How a two-helix minibinder sits on a DUF1801 domain-containing protein, one substitution at a time

The target is a DUF1801 domain-containing protein, and the binder is a 66-residue minibinder that meets it with two helices. The sequences are:

Target: MPATIEEFNRGLDGTIAEVARKLEPLIGRGLPGSEAKVWHGHPVWFRGKDPLVGYKPYPRFVTLMFWQGQQFADPGDLKPASNQMAVIKYASPDEVDEAAVLEWARQAQSLAAE

Starting binder: MLPPDQMTRRQRRALAVREARAAMRELEREMRRARARFGPRPSRDNRLFLAFLQALHSFPAGIVAQ

Co-folded model of the target and the binder:
């Protein structure tokens, strides 16, 4: 099992790897000071003991998920999921709106500071 | 099966549905394994992970989960 998100991403192939390589630095930039780790086999960013953001690759897409995503003032294209969470799915790196990902991570940072 | 760029709109939708269903089945297996591993009184960490899996499972990939 990969020990770091970088190691996790190196195990990915093709367009899925490209999506993950875009997501990782954007999430990190929006969540300064967060602990980024592989948690139960998945890349997740934590504030203390609270998971804030994670993603799960599938063979043909990556799902990005925010634990507090339904509390975002500006959710953009995020879709509501269970338990206050919100998600978005990417089938290619071209679908990743980098400004949106950065702003979602910043909203997660702000909510965690409350 | 044709490459995605040579498929009709209907064929692309059918492929997406199949892939979404496969992802849903894998999540269901992962949830079962996690519940079995965690037992009847999961820790806070275990509950947060189950919530993560449930959120992924409840998200329609789009069409299939509905």
């Amino acid at each position: 099992m990969p020990a770091t998100i970088e190691e996790f991403n190196r195990g990915l192939d093709g367009t899925i790897a490209e999506v993950a390589r875009k997501l990782e630095p954007l999430i990190g930039r929006g969540l300064p000071g967060s602990e980024a780790k592989v948690w139960h086999g998945h890349p997740v960013w934590f504030r203390g003991k609270d998971p804030l953001v994670g993603y799960k690759p599938y063979p043909r897409f990556v799902t990005l998920m925010f634990w507090q995503g339904q509390q975002f003032a500006d959710p953009g294209d995020l879709k509501p999921a269970s338990n206050q969470m919100a998600v978005i799915k990417y089938a290619s790196p071209d679908e990743v709106d980098e400004a949106a990902v950065l702003e979602w991570a910043r909203q997660a940072q702000s909510l965690a500071a409350e | 099966m044709l490459p995605p760029d040579q498929m009709t709109r209907r064929q692309r939708r059918a492929l997406a549905v199949r892939e979404a269903r496969a992802a849903m089945r894998e999540l269901e297996r992962e949830m079962r394994r996690a519940r079995a591993r965690f037992g009847p009184r999961p820790s806070r960490d275990n509950r947060l992970f189950l919530a993560f899996l449930q959120a992924l499972h409840s998200f329609p990939a789009g069409i299939v989960a509905q």

Every structure here, and every effect on binding, was computed by a model; nothing was measured in the lab.

The target's contact surface is mostly β-strand, with some loop residues at its edges. It mixes aromatic and greasy side chains (Trp39, Tyr58, Phe61, Met65, Met85) with positive ones (Lys56, Arg60, Lys89). In the starting design, helix 1 of the binder covers the positive side: Glu19 pairs with target Arg60, Glu30 pairs with target Lys56, and Ala23 rests on target Tyr58. Helix 2 brings the greasy face. Its Leu48, Phe49, Phe52 and Leu56 run along the target from Trp39 and Pro51 to Thr63 and Met65, while Arg44 and Asp45 add polar contacts at one end.

Each design below was compared with the working design, meaning the best one so far. A substitution was carried forward only if the working design changed.

1. The first design combined Ala23Lys, Arg44Ser and Leu48Met on the binder. Ala23 had rested on target Tyr58, Arg44 had paired with target Asp50 and hydrogen-bonded to the backbone of Lys49, and Leu48 had packed on target Trp39 and Pro51. For this variant, predicted affinity decreased greatly relative to the working design, which stayed as it was. Met48 kept Leu48's contacts, but Ser44 held nothing steadily, and Lys23 sat near target Lys89, positive against positive. Losing one charge pair and adding a repulsion probably both hurt, though the trio can't be separated.

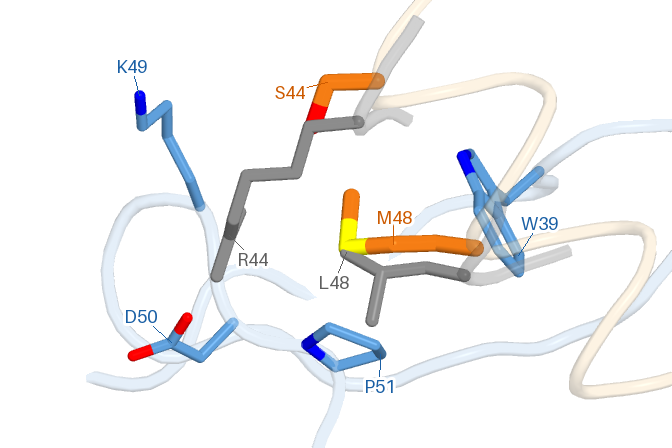
Close-up of Leu48Met and Arg44Ser on the binder, with old side chains in gray, new ones in orange, and target residues Trp39, Lys49, Asp50 and Pro51 in blue. These views use one predicted model apiece and draw its polar contacts as dashes; the discussion ignores those that don't recur across predictions.

2. Next came Leu48Val, Phe52Lys and Ala61Leu. Leu48 packed on target Trp39 and Pro51, Phe52 on target His42, Met65 and Trp67, and Ala61 had no steady contact. In this mutant, target binding was predicted to be severely diminished, and the working design was kept. The model gave no trustworthy placement of the new side chains, so there are no new contacts to read. A plausible reason is that Lys52 put a charge where a greasy ring had been, but the other two changes may have contributed.

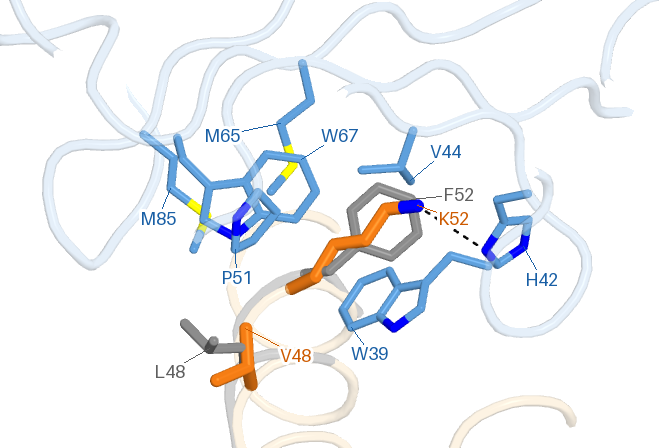
Close-up of Phe52Lys and Leu48Val on the binder, with target residues Trp39, His42, Val44, Pro51, Met65, Trp67 and Met85.

3. This one was a single substitution, Glu19Met, on helix 1. Glu19 both packed on target Arg60 and formed a salt bridge with it. The Glu19Met variant was predicted to bind about on par with the working design, and it was not carried forward. Met19 still packed on Arg60 without the charge pair. That packing may have made up for the lost salt bridge.

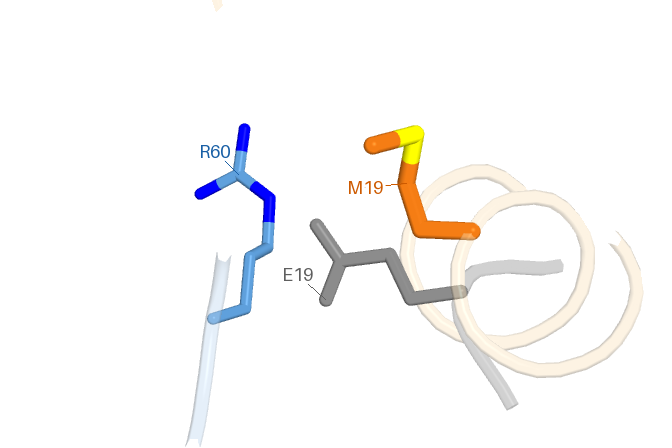
Close-up of Glu19Met on the binder, with target residue Arg60.

4. Ala51Ile and Ser58Asp went in together on helix 2. Ala51 had only grazed target Ser82, Asn83 and Met85, and Ser58 had only grazed Ala81 and Ser82. The binding call was a prediction of essentially no change, so the working design stood. Ile51 now packed on Asn83 and Met85, and Asp58 hydrogen-bonded to Ser82, both to its side chain and to its backbone. More contacts brought no predicted gain, and the contact list doesn't say why.

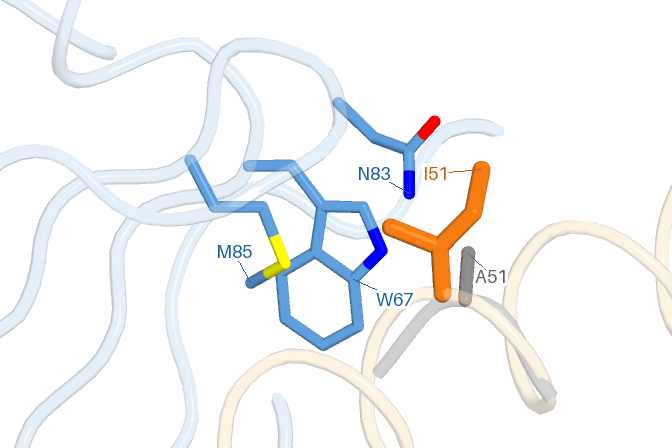
Close-up of Ala51Ile on the binder, with target residues Trp67, Asn83 and Met85.

5. The next pair was Phe49His and Leu56Phe. Phe49 packed on target Trp39, His40 and His42, and Leu56 on target Lys56 and Thr63. For this variant, predicted affinity fell far below that of the working design, which was retained. The model could not place either new side chain with confidence. His49 is more polar than Phe, and Phe56 is bulkier than Leu; either could be the problem, and this design can't tell them apart.

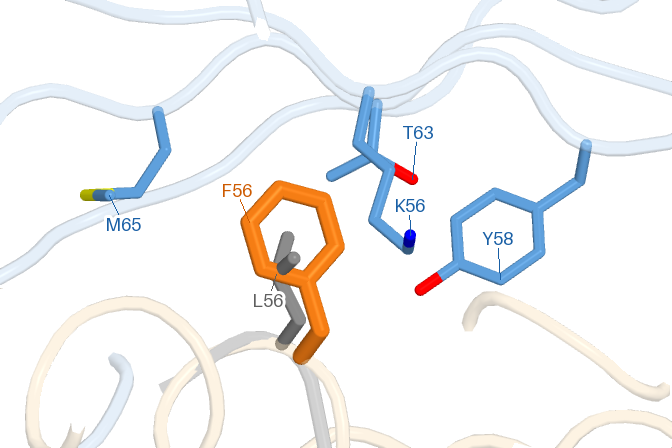
Close-up of Leu56Phe on the binder, with target residues Lys56, Tyr58, Thr63 and Met65.

6. Asn46Gln and Ala55Ile came together. Asn46 had barely reached target His40. Ala55 packed on target Met85, and its backbone hydrogen-bonded to Ser82. In this mutant, target binding was predicted to be diminished, and the working design was unchanged. Ile55 touched more of the target (Met65, Ala81, Ser82 and Met85) but lost the backbone hydrogen bond, while Gln46 held nothing steadily. The larger side chain may have cost the helix its close approach here, though Asn46Gln could share the blame.

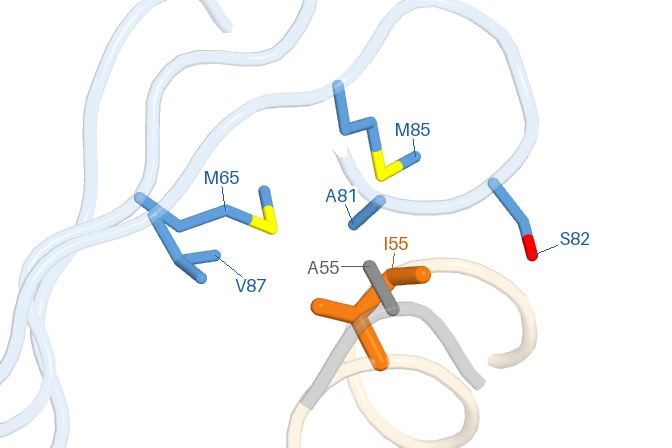
Close-up of Ala55Ile on the binder, with target residues Met65, Ala81, Ser82, Met85 and Val87.

7. Three substitutions followed: Glu19Leu, Leu27Glu and Gln54Asp. Glu19 had its packing and salt bridge with target Arg60, Leu27 lay loosely near target Lys56 and Tyr58, and Gln54 brushed Ser82. The predicted binding of this variant was level with that of the working design, which was kept. Glu27 formed a salt bridge with Lys56 and a hydrogen bond with Tyr58, Asp54 hydrogen-bonded to Ser82, and Leu19 still packed on Arg60. The new polar contacts may simply have offset the lost Arg60 pair.

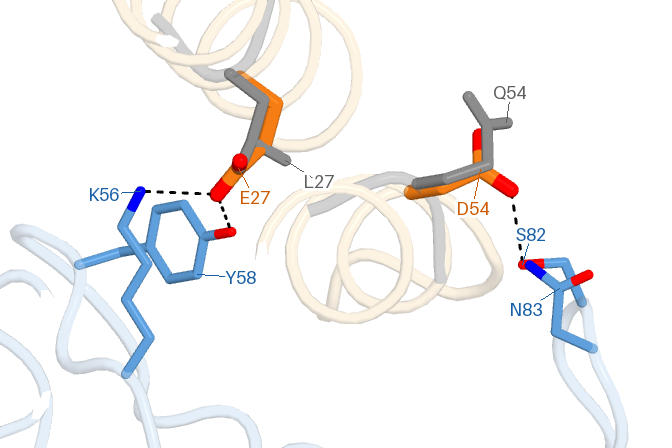
Close-up of Leu27Glu and Gln54Asp on the binder, with target residues Lys56, Tyr58, Ser82 and Asn83.

8. Glu19Thr, Leu27Phe and Phe52Met were made at once. Glu19 held target Arg60, Leu27 only skimmed Lys56 and Tyr58, and Phe52 packed on His42, Met65 and Trp67. The binding call was a predicted weakening relative to the working design, so nothing was carried forward. Met52 kept all of Phe52's contacts and added Trp39, but Thr19 and Phe27 had no steady contact, and Ala23 came away from Tyr58. The weakness may therefore lie more in helix 1 than at position 52, but that is only an inference from a triple change.

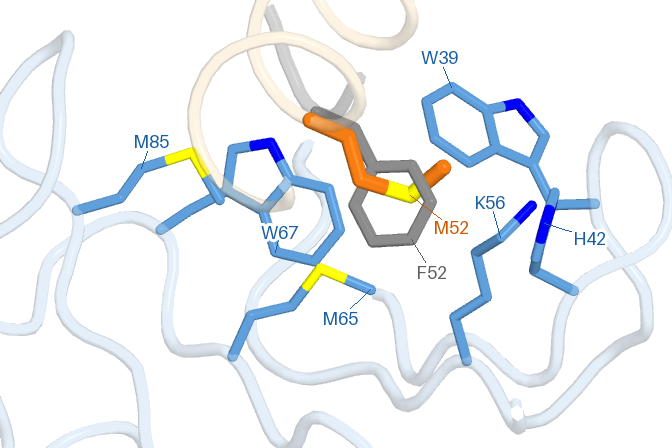
Close-up of Phe52Met on the binder, with target residues Trp39, His42, Lys56, Met65, Trp67 and Met85.

9. Phe49Met was tested alone. Phe49 packed on target Trp39, His40 and His42. For this variant, predicted affinity roughly matched that of the working design, which stayed in place. Met49 kept Trp39 and His40 but lost His42. A long, greasy side chain seems to do most of what the ring did.

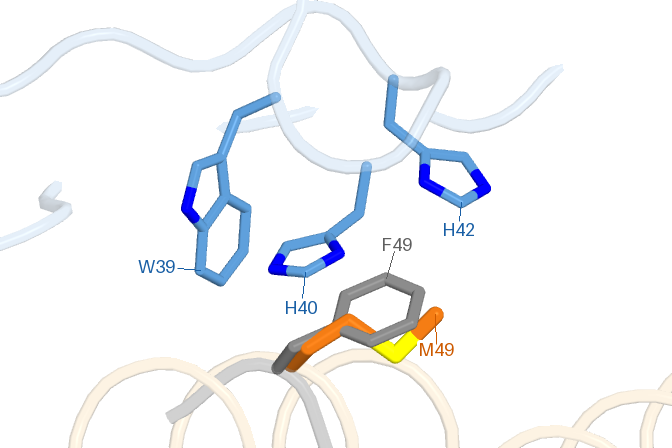
Close-up of Phe49Met on the binder, with target residues Trp39, His40 and His42.

10. Glu19Ser, Phe49Ser and Phe59Met formed the next design. Glu19 paired with target Arg60, Phe49 packed on Trp39, His40 and His42, and Phe59 just grazed Lys89. In this mutant, target binding was predicted to be greatly diminished, and the working design remained. Ser19 still touched Arg60, Ser49 still touched Trp39 and His40, and Met59 was no closer to Lys89 than before. Ser49 is small and polar, so it probably buried far less greasy surface, but three changes share the result.

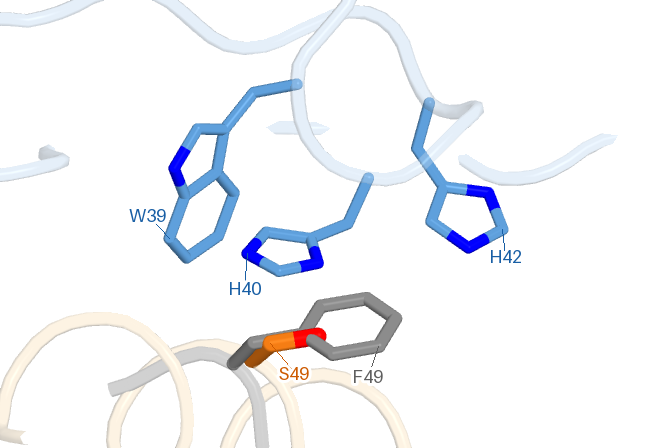
Close-up of Phe49Ser on the binder, with target residues Trp39, His40 and His42.

11. Leu56Tyr was another single substitution. Leu56 packed on target Lys56 and Thr63. The Leu56Tyr variant was predicted to bind more weakly than the working design, and it was dropped. Tyr56 kept both contacts and added Met65, so lost contacts don't explain the result. Its bulk may be a poor fit in this spot.

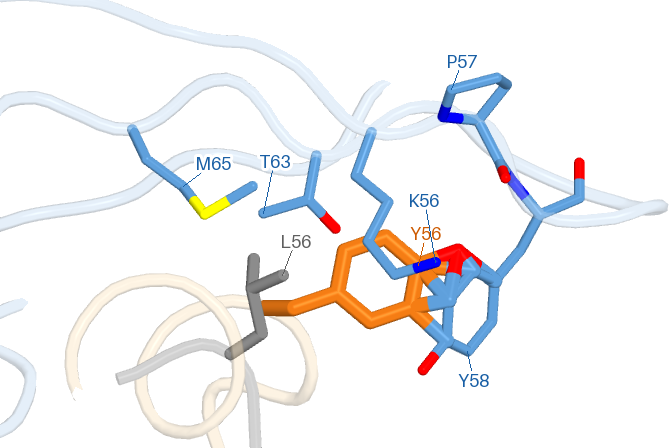
Close-up of Leu56Tyr on the binder, with target residues Lys56, Pro57, Tyr58, Thr63 and Met65.

12. Ala51Tyr, Phe52Ile and Leu56Trp came together. Ala51 grazed target Ser82, Asn83 and Met85, Phe52 packed on His42, Met65 and Trp67, and Leu56 packed on Lys56 and Thr63. The binding call was a large predicted loss, and the working design was kept. No new side chain had a dependable position. Two much larger residues on the same helix face may have pushed it off the target, but no single change can be blamed.

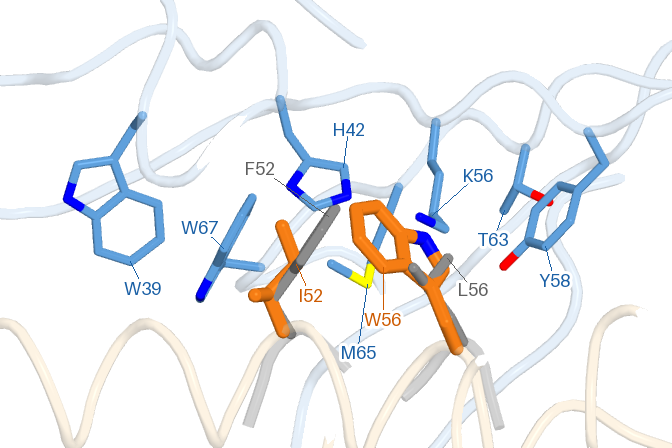
Close-up of Leu56Trp and Phe52Ile on the binder, with target residues Trp39, His42, Lys56, Tyr58, Thr63, Met65 and Trp67.

13. His57Tyr changed a helix 2 residue with no steady target contact. For this variant, predicted affinity increased relative to the working design, and Tyr57 was carried forward. Tyr57 didn't touch the target either. Elsewhere, the binder's Glu26 gained a salt bridge with target Lys56, and Glu30 a hydrogen bond with His42. How position 57 would cause that is not visible in the contacts.

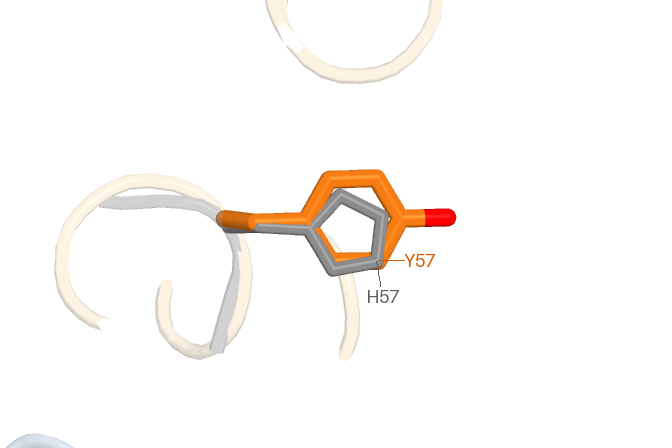
Close-up of His57Tyr on the binder, where no target residue is close enough to be drawn.

14. On that background came Leu15Glu, Glu19Asp and Phe59Tyr. Leu15 had no steady contact, Glu19 packed on and paired with target Arg60, and Phe59 packed on Lys79, Val87 and Lys89. In this mutant, target binding was predicted to be enhanced, and all three substitutions joined the working design. Glu15 and Asp19 both formed salt bridges with Arg60, Asp19 also packed on Phe61, and Tyr59 kept Lys79 and Val87. A second negative charge near Arg60 is a likely contributor, though the three weren't tested apart.

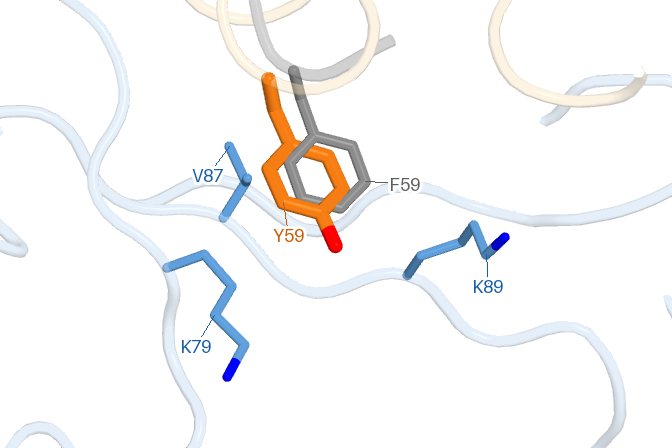
Close-up of Phe59Tyr on the binder, with target residues Lys79, Val87 and Lys89.

15. Glu30Arg reversed a charge on helix 1. Glu30 had a salt bridge with target Lys56 and a hydrogen bond with His42. The Glu30Arg variant was predicted to bind less well than the working design, which was left alone. Arg30 hydrogen-bonded to His42 and to the backbone of His40, but it now sat near Lys56 with the same charge. That swap from attraction to repulsion probably outweighed the new hydrogen bond.

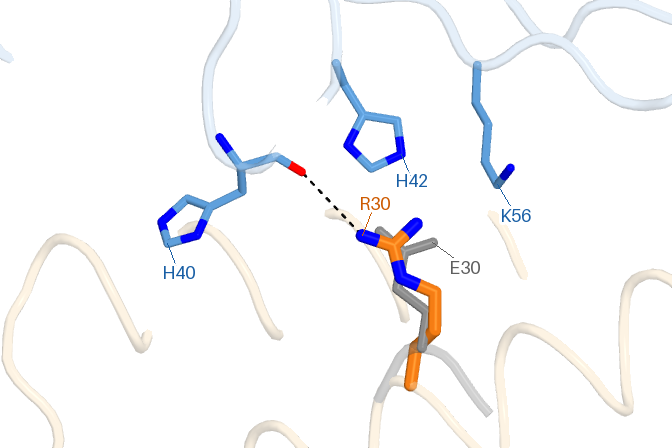
Close-up of Glu30Arg on the binder, with target residues His40, His42 and Lys56.

16. Phe52Trp and Pro60Phe were paired on helix 2. Phe52 packed on target His42, Met65 and Trp67, while Pro60 had no steady contact. The binding call was a predicted improvement over the working design, and both were carried forward. Trp52 kept those three contacts and added Lys56, and Phe60 packed on Tyr58, Phe61 and Thr63. More aromatic surface against the target is the likely reason, with the credit shared.

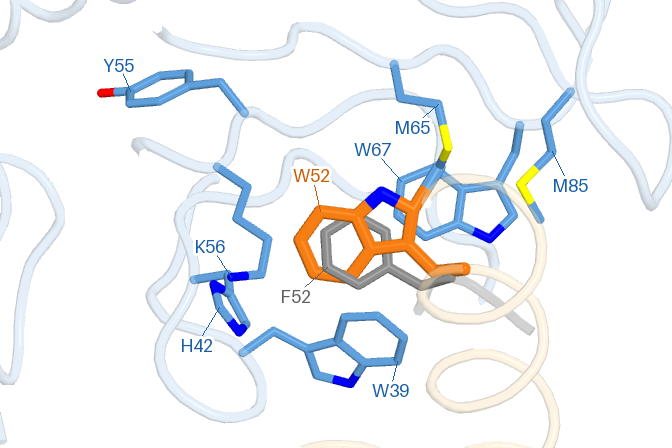
Close-up of Phe52Trp on the binder, with target residues Trp39, His42, Tyr55, Lys56, Met65, Trp67 and Met85.

17. Asp45Glu lengthened an acidic side chain. Asp45 hydrogen-bonded to target Trp39 and His40 and packed on Trp39. For this variant, predicted affinity was about the same as for the working design, so Asp45 stayed. Glu45 kept Trp39 but lost the hydrogen bond to His40, and the binder's Arg44 lost its bond to the backbone of Lys49. Small gains elsewhere, such as Ala51 on Asn83, may have balanced this.

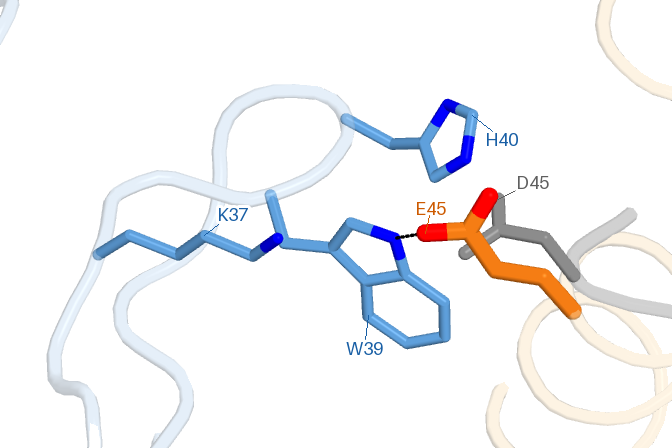
Close-up of Asp45Glu on the binder, with target residues Lys37, Trp39 and His40.

The best design overall is therefore the one from paragraph 16, which carries Leu15Glu, Glu19Asp, Phe52Trp, His57Tyr, Phe59Tyr and Pro60Phe. It was predicted to bind far better than the starting design, with a confidently modelled interface.

Final binder: MLPPDQMTRRQRRAEAVRDARAAMRELEREMRRARARFGPRPSRDNRLFLAWLQALYSYFAGIVAQ

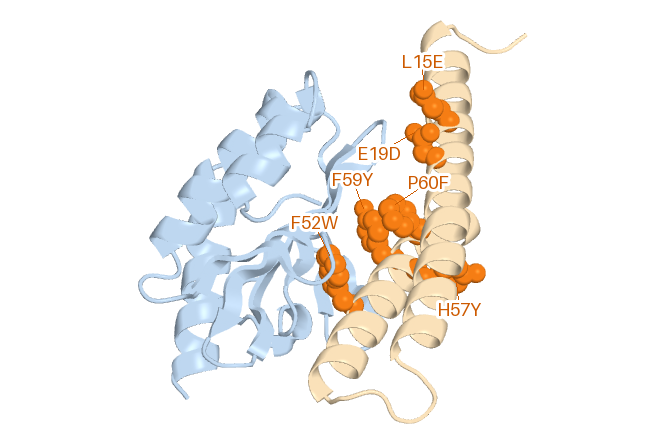
The whole final complex, with the target in pale blue, the binder in pale orange, and the side chains that differ from the start as orange spheres.

So what does this target want from a binder? The predictions favor acidic side chains on helix 1, facing the target's positive patch. Glu30 is the clearest case, since Arg there was worse on its own. Glu15 and Asp19 look good around target Arg60, but they arrived together with Tyr59, and position 19 also accepted Met alone at no predicted cost. Lys at position 23 is best avoided near target Lys89, though it was only seen in a losing trio.

On helix 2, the predictions favor a greasy face with the right sizes in the right places. Position 49 wants a large greasy residue: Phe and Met were equivalent, while His and Ser appeared only in designs that fell far behind. Position 52 looks best with a broad aromatic such as Trp, although its gain was shared with Phe60. Position 56 should stay Leu: Tyr was worse alone, and Phe and Trp were both in losing combinations. Ala55 probably should stay small, and Arg44 is worth keeping for target Asp50, but neither was tested alone. At position 45, Asp and Glu served equally well.

Two cautions remain. Extra contacts alone did not predict a better design, as Tyr56 showed. And Tyr57 helped without touching the target, so residues outside the interface deserve attention too.